# Mutating a nanobody against flagellar FliJ

## The starting design

The starting design is a 112-residue nanobody modelled against a helical face of the flagellar protein FliJ. All structures here are predicted, and every outcome comes from comparing computed interfaces, with nothing measured.

Target sequence: MNTRTLNMIFKLKEWEEELEKQKFAKIMSDRRKIEMYMRELEERFSSGFSSCSFFTSEELTSIYNEIQYLIAQLMETEKILQKIDEELEKQRQAYEEAFKEKKKIEQLNDKLIGKIKNEREKLEEKIAADIFTSRIRSG

Starting nanobody: EVQLVESGGGLVQAGGSLRLSCVASGIPISLLSLAWYRQPPGNERDWVATIEDDEIEYADSVKGRFTVSRDNAKNTLYLQMNSLEPEDTATYYCWDRILNIWGQGTLVTVSS

Modelled complex:
């Protein structure tokens, strides 16, 4: 395998890694929106308690119903976040795998470049030695 | 439990109009990434339109004839279908990308 082919394969792996990174970022964005909704529910729950010391039976029933609604929504939202977190973990693994594949190709490319440099250096040393030898003989 | 329920399908004459609804429950619809799909009789489901973060995209076959809108107060996504053609005959589905949830579908039949 030559350096051109290896570099083309590296570019493909780099592109695949970027795609997986973008998918991960999208799911993270989805998660943030759901987290913000969860925080909104938590704030409504906290502020839903009046500091009023006296309530009519109708007011108590209304407060109880609001609290039950908020608890149900918080529980449902937590289940949604759990499902998103499962998908996020799958995507993290996919991104990690794409990164590992890219690194493998990069290491092979680095080794090949190193071999080329070493061979170039040996050739340059031989050329310099031949020039020196030629000067001694003519001289 | 998050659910999507479509309604508004029926029989309509070619050139007519129909408005489909997709009601979400269990979460505010503004948090979902929704799309309309349709499945013509005996065929696979085809993408119709997508709404994501208030950006709306349409399939070429429906551009200019179909309009998507969302009413957050009613937790409902709409598909307004104008200038209907017999090839628009299909079961129309609402789908959420985030949770991968489908509705049950609503049948639209366009007669010539």
């Amino acid at each position: 395998m030559n350096t051109r082919t290896l570099n083309m394969i590296f570019k493909l792996k780099e592109w695949e890694e970027e795609l997986e990174k973008q998918k991960f970022a999208k799911i993270m964005s989805d998660r943030r929106k759901i987290e913000m909704y969860m925080r909104e529910l938590e704030e409504r729950f906290s502020s839903g308690f009046s500091s009023c010391s006296f309530f009519t039976s109708e007011e108590l029933t209304s407060i109880y119903n609001e609290i039950q609604y908020l608890i149900a929504q918080l529980m449902e939202t937590e289940k949604i976040l759990q499902k998103i977190d499962e998908e996020l973990e799958k995507q993290r693994q996919a991104y990690e795998e794409a990164f590992k594949e890219k690194k493998k190709i990069e290491q092979l490319n680095d080794k090949l470049i190193g071999k080329i440099k070493n061979e170039r250096e040996k050739l340059e040393e031989k050329i310099a030695a031949d020039i020196f030898t030629s000067r001694i003989r003519s001289g | 439990e998050v659910q999507l329920v479509e309604s508004g399908g029926g029989l309509v004459q070619a050139g007519g109009s129909l408005r489909l609804s997709c009601v979400a429950s269990g979460i505010p619809i503004s948090l979902l990434s929704l799309a309309w799909y349709r499945q013509p009789p005996g065929n696979e489901r085809d993408w119709v339109a997508t709404i994501e973060d208030d950006e709306i995209e349409y399939a070429d076959s429906v551009k200019g004839r179909f309009t998507v809108s969302r009413d957050n107060a009613k937790n409902t996504l709409y598909l307004q279908m104008n200038s209907l053609e017999p090839e628009d005959t299909a079961t129309y589905y609402c789908w959420d990308r985030i949770l991968n949830i489908w509705g049950q579908g609503t049948l639209v039949t366009v007669s010539s």

Numbering runs sequentially along each chain, without an antibody scheme. Mutations are always in the binder and are made on the current lead, the best design so far.

The binder's Ile27, Pro28 and Leu31 in CDR1, with Ile98 and Leu99 in CDR3, lie over a largely hydrophobic patch formed by the target's Ile34, Tyr37, Ile80 and Ile84. Beside it, the binder's Glu52, Asp53 and Arg97 form salt bridges with the target's Lys26, Lys33 and Asp30, respectively. The nanobody's N-terminal backbone hydrogen-bonds to the target's Glu76.

## Ile27Leu/Pro28Trp

In CDR1, Ile27 rests on the target's Ile80 and Pro28 on its Tyr37. The double mutant ranks far lower than the start and cannot be placed reliably. Trading a compact, rigid proline for tryptophan may disturb the loop, but the two effects cannot be separated.

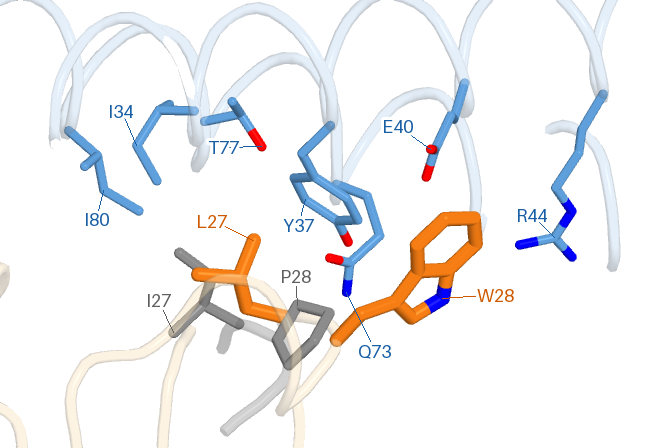
Ile27Leu/Pro28Trp near the target's Tyr37 and Ile80, with old side chains gray, new ones orange and target residues blue. Throughout, dashed lines are the polar contacts of just the one model drawn; the text counts only contacts that most of the models share.

## Arg97Tyr

Arg97 in CDR3 pairs with the target's Asp30 and lies against its Lys26, despite their like charges. With tyrosine here, the design ranks far worse. No dependable pose emerges, plausibly because a neutral ring cannot replace the salt bridge.

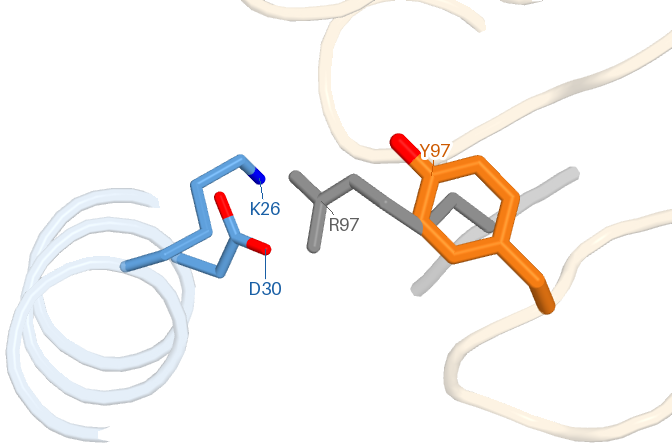
Arg97Tyr beside the target's Lys26 and Asp30.

## Asp53Asn/Arg97Leu

These mutations neutralize Asp53 in CDR2, partner of the target's Lys33, and Arg97, partner of its Asp30. The result ranks much lower, with an uncertain binding position. Neither salt bridge can form now, which is a likely cause.

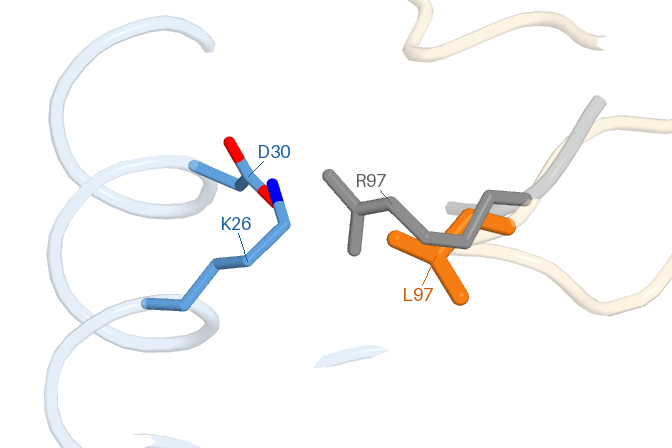
Arg97Leu with the target's Lys26 and Asp30.

## Gly26Leu/Leu99Trp

Gly26 in CDR1 only grazes the target's Gln73 and Glu76, while Leu99 in CDR3 sits on its Ile80. Enlarging both gives a design that ranks far worse. Its placement is unreliable, so crowding at either site is only a guess.

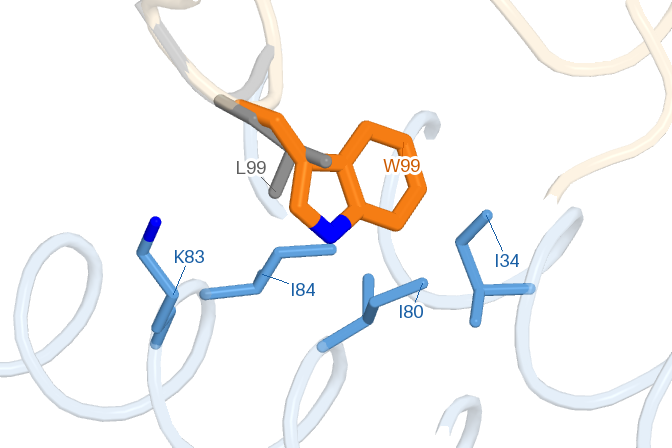
Leu99Trp laid onto the earlier design's pose, near the target's Ile80, Lys83 and Ile84.

## Gly26Ser/Pro28Leu

Serine replaces the glycine skimming the target's Gln73 and Glu76, and leucine replaces the proline on its Tyr37. This pair ranks far below the current lead. Ser26 now meets the target's Glu76 and Leu28 keeps the Tyr37 contact, though the binder's Leu31 leaves the target's Lys33. Such small changes hardly explain the drop; proline may matter for loop shape as well as contact.

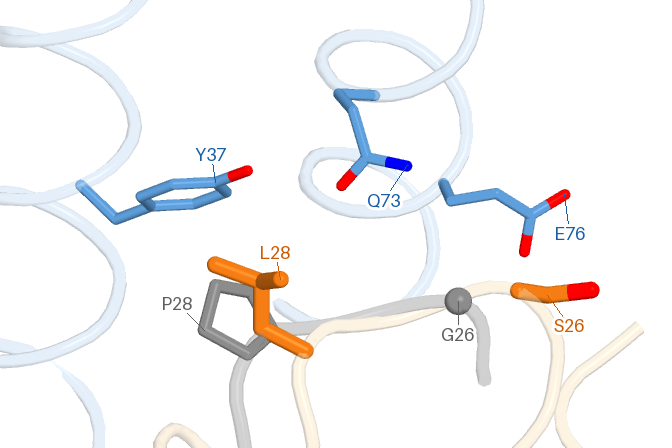
Gly26Ser/Pro28Leu with the target's Tyr37, Gln73 and Glu76.

## Leu31Ile/Asp53Gly

Leu31 nestles among the target's Lys33, Ile34 and Tyr37, and Asp53 pairs with that same lysine. The design ranks much worse and finds no convincing pose. Glycine gives up the salt bridge and isoleucine branches closer to the backbone, so either could be responsible.

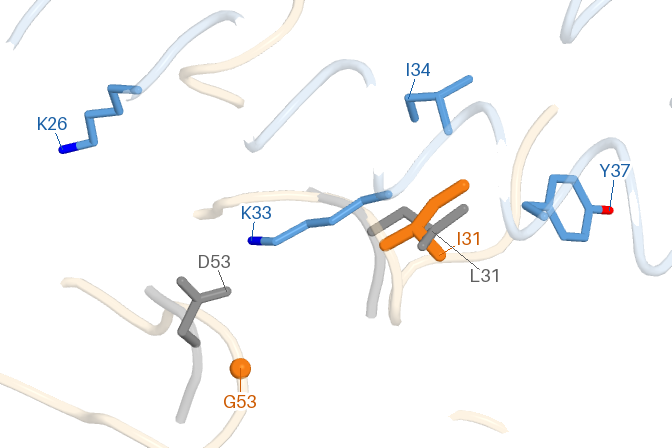
Leu31Ile/Asp53Gly near the target's Lys33, Ile34 and Tyr37.

## Leu31Tyr/Ile98Val

Leu31 covers the target's Lys33, Ile34 and Tyr37, while Ile98 lies against its Asp30 and Ile84. Changing both ranks far lower. Tyr31 trades the target's Ile34 for Met36 and hydrogen-bonds to its Glu40, Val98 keeps the old partners, and the binder's Ile27 gains the target's Tyr37. The contacts give no clear explanation, and they show that a new hydrogen bond need not improve a design.

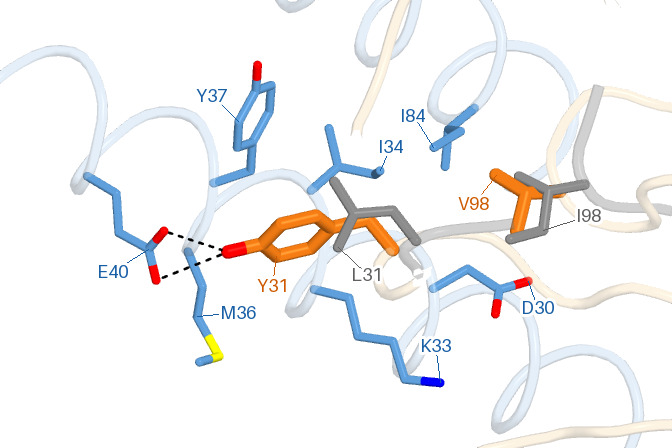
Leu31Tyr/Ile98Val with the target's Asp30, Ile34, Met36, Tyr37, Glu40 and Ile84.

## Arg97Asn

A short, neutral amide replaces the arginine that lies along the target's Lys26 and pairs with its Asp30. Again the design ranks far worse, and the start remains the current lead. Asn97 just brushes the lysine and makes no salt bridge. With both an aromatic and a small polar replacement faring poorly on their own, arginine's reach and positive charge appear to matter.

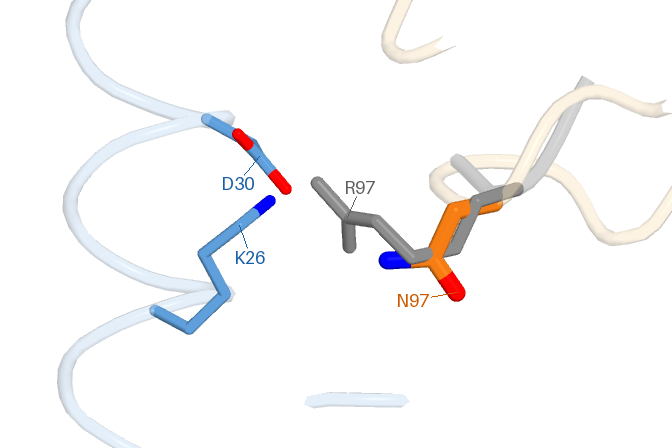
Arg97Asn beside the target's Lys26 and Asp30.

## Ile27Trp/Ile98His

Ile27 touches the target's Ile80, and Ile98 touches its Asp30 and Ile84. This design ranks higher and becomes the current lead.

Trp27 spreads across the target's Ile34, Tyr37, Thr77 and Ile80, hydrogen-bonding to the threonine. His98 keeps the old contacts and adds hydrogen bonds to the target's Asp30 and Glu87. The binder's Arg97 leaves the target's Lys26 and gains a salt bridge to its Glu87, and the Gly26 backbone bonds to the target's Gln73, although Asp53 draws near the target's like-charged Asp30. Broader packing and better polar pairing could both contribute, and neither mutation can take the credit alone.

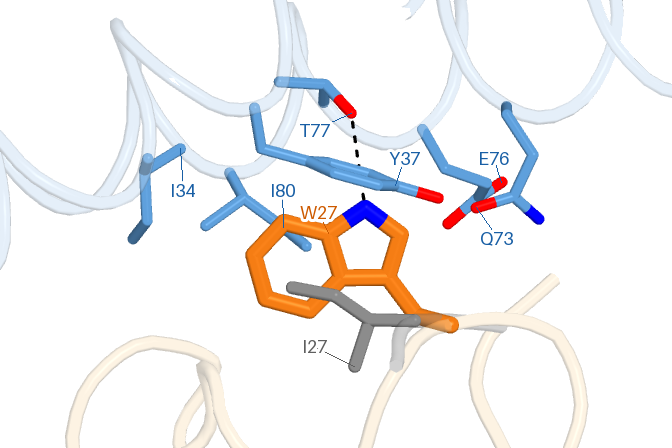
Ile27Trp among the target's Ile34, Tyr37, Thr77 and Ile80.

## Gly26Ala

In the current lead, Gly26 hydrogen-bonds through its backbone to the target's Gln73. The alanine version ranks about the same and is not carried forward. The bond persists, as one might expect when it needs no side chain, and the added methyl seems to be tolerated.

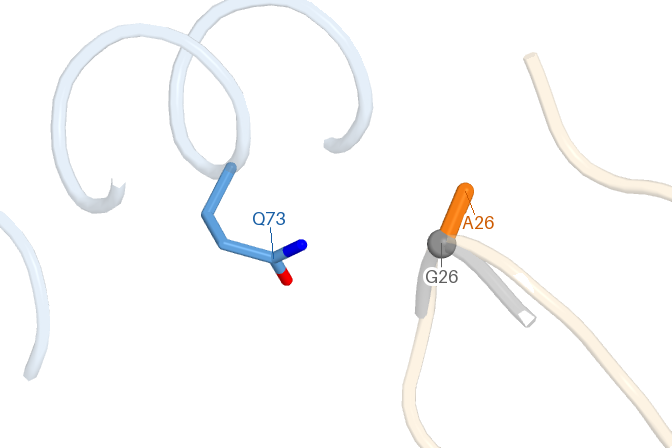
Gly26Ala next to the target's Gln73.

## Trp27Leu

Trp27 spans the target's Ile34, Tyr37, Thr77 and Ile80, with a hydrogen bond to Thr77. Leucine ranks better, so the current lead now carries Leu27 and His98.

Leu27 touches the target's Glu76 and Ile80, while the binder's Leu31 settles onto the target's Ile34 and His98 reaches its Ile80. The smaller hydrophobic side chain may let its neighbours seat more closely, and tryptophan's hydrogen bond is evidently dispensable. This also points suspicion at Pro28Trp in the earlier Ile27Leu/Pro28Trp design.

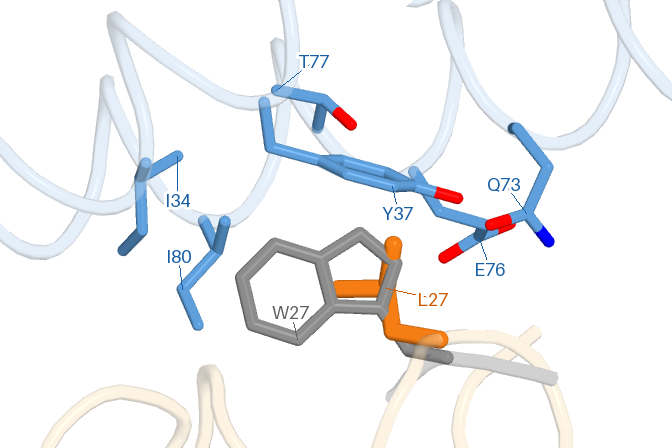
Trp27Leu with the target's Ile34, Tyr37, Glu76, Thr77 and Ile80.

## Leu27Ala

Leu27, which lies against the target's Glu76 and Ile80, is cut back to a methyl group. The design ranks far lower. Ala27 scarcely reaches the target's Gln73 and Ile80, suggesting that this position needs enough hydrophobic bulk to cover the isoleucine.

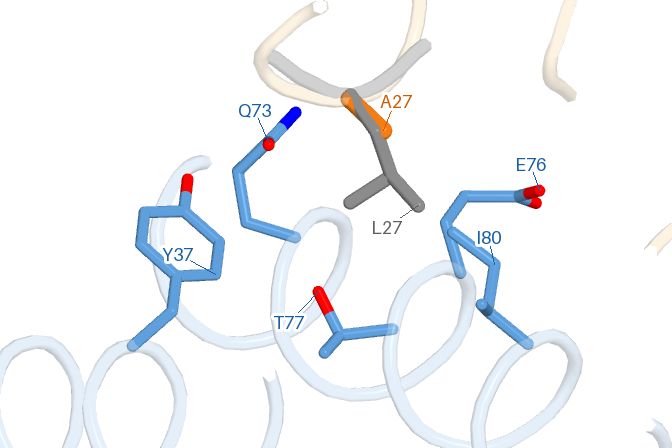
Leu27Ala near the target's Gln73, Glu76 and Ile80.

## Pro28Val/His98Val

Pro28 rests on the target's Tyr37; His98 bonds to its Asp30 and Glu87 and contacts its Ile80 and Ile84. With valine at both positions, the design ranks much worse and has no trustworthy pose. Losing proline's backbone constraint is one possible cause, but the change at 98 is not ruled out.

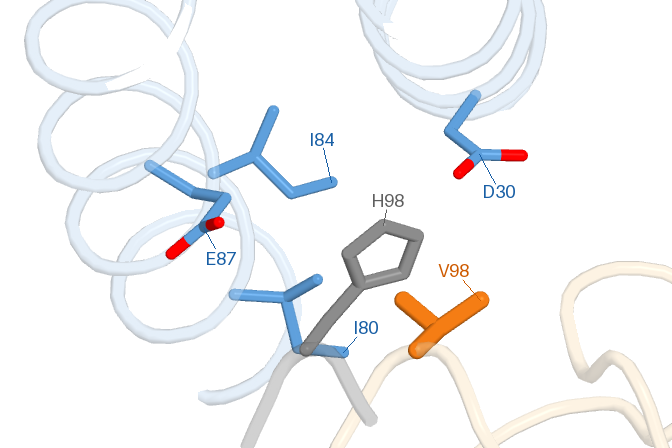
His98Val with the target's Asp30, Ile80, Ile84 and Glu87.

## Gly26Tyr/Leu27His

The Gly26 backbone bonds to the target's Gln73, and Leu27 contacts its Glu76 and Ile80. This combination ranks far below the current lead, and its pose is unresolved. Tyrosine may be too large at 26, or histidine too polar for the target's Ile80.

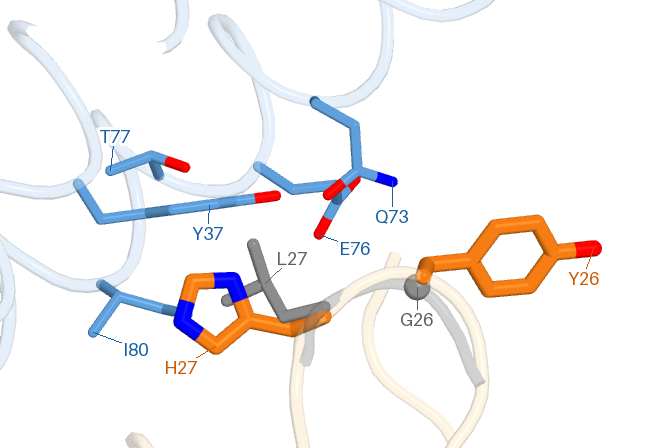
Gly26Tyr/Leu27His near the target's Gln73, Glu76 and Ile80.

## Leu27Asn/Leu99Ile

Both leucines press on the target's Ile80, and Leu27 also meets its Glu76. Replacing them ranks far worse, leaving no reliable placement. Asparagine is close to leucine in size but polar, so it probably suits this patch poorly, though isoleucine's different branching could also contribute.

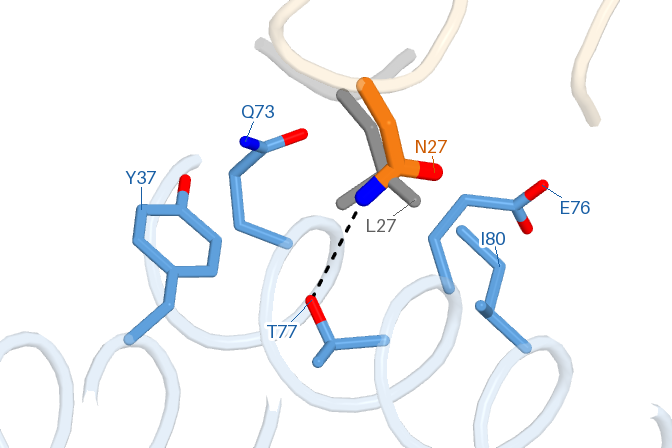
Leu27Asn near the target's Glu76, Thr77 and Ile80.

## Pro28Tyr

Here the proline on the target's Tyr37 is changed by itself. The tyrosine design ranks much lower and cannot be docked with any certainty. Every design lacking Pro28 has fared poorly, whether the replacement is aromatic or aliphatic, which suggests that proline's compact ring holds CDR1 in a suitable shape.

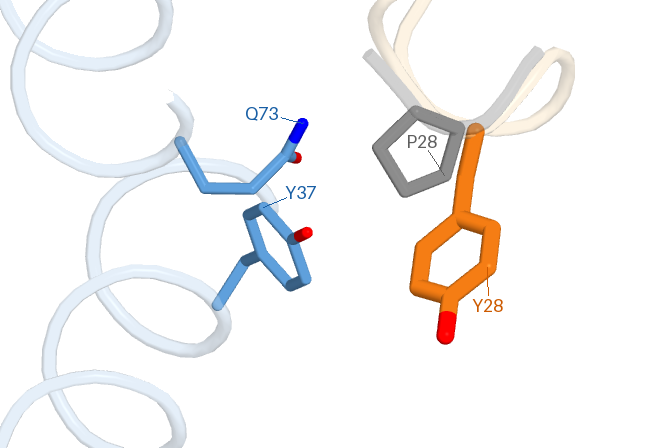
Pro28Tyr beside the target's Tyr37 and Gln73.

## Gly26Ala/His98Ala

Gly26 makes its backbone bond to the target's Gln73, while His98 bonds to the target's Asp30 and Glu87 and lies against its Ile80 and Ile84. The double alanine design ranks higher and takes over as the current lead.

Ala26 keeps the backbone bond and adds contact with the target's Glu76. Ala98 loses histidine's hydrogen bonds yet still touches the target's Asp30 and Ile84. The binder's Leu27 shifts from the target's Glu76 to its Ile34 and Tyr37, Val2 gains its Ile80, and Leu31 releases its Ile34. The binder's Asp53 also moves clear of the target's Asp30.

A smaller residue at 98 may let the loops settle better. Gly26Ala alone made little difference, which hints that His98Ala matters more, but that comparison had Trp27 next door, so the credit remains uncertain.

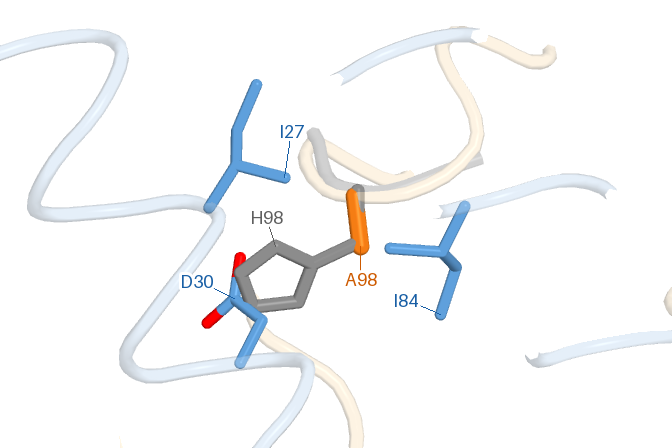
His98Ala near the target's Ile27, Asp30 and Ile84, with the old binder laid onto the new pose.

## The resulting design

The best design overall is Gly26Ala/Ile27Leu/Ile98Ala relative to the start. It ranks far higher than the starting nanobody and has a confidently predicted interface, although real binding remains untested.

Final nanobody: EVQLVESGGGLVQAGGSLRLSCVASALPISLLSLAWYRQPPGNERDWVATIEDDEIEYADSVKGRFTVSRDNAKNTLYLQMNSLEPEDTATYYCWDRALNIWGQGTLVTVSS

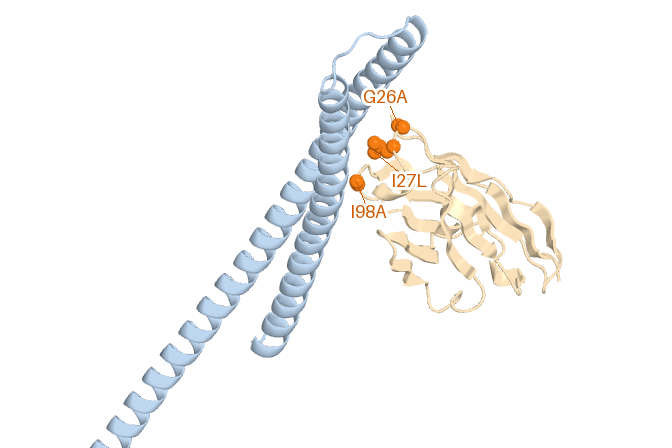
The whole final complex, with the target pale blue, the binder pale orange and side chains that differ from the start as orange spheres.

## What this target wants from a binder

The predictions favor close hydrophobic packing over the target's Ile34, Tyr37, Ile80 and Ile84. At binder position 27, leucine does better than tryptophan and far better than alanine. Pro28 is best kept on the target's Tyr37. Leu31 on that same tyrosine and Leu99 on the target's Ile80, Lys83 and Ile84 also seem worth keeping, though they were changed only in pairs.

At the polar edge, the predictions favor Arg97 opposite the target's Asp30, which also accepts a hydrogen bond from the binder's Ser33. Asp53 opposite the target's Lys33 is supported too, but only by paired mutations. Alanine serves at 98 without any side-chain hydrogen bond, and glycine or alanine suits 26, where the backbone engages the target's Gln73.

The clearest things to avoid are replacing Pro28, neutralizing Arg97 and shrinking position 27 to alanine. Polar residues at 27 and bulky ones at 26 look unfavorable on weaker evidence. Across these models, a good fit among neighbouring side chains appears to count for more than added hydrogen bonds.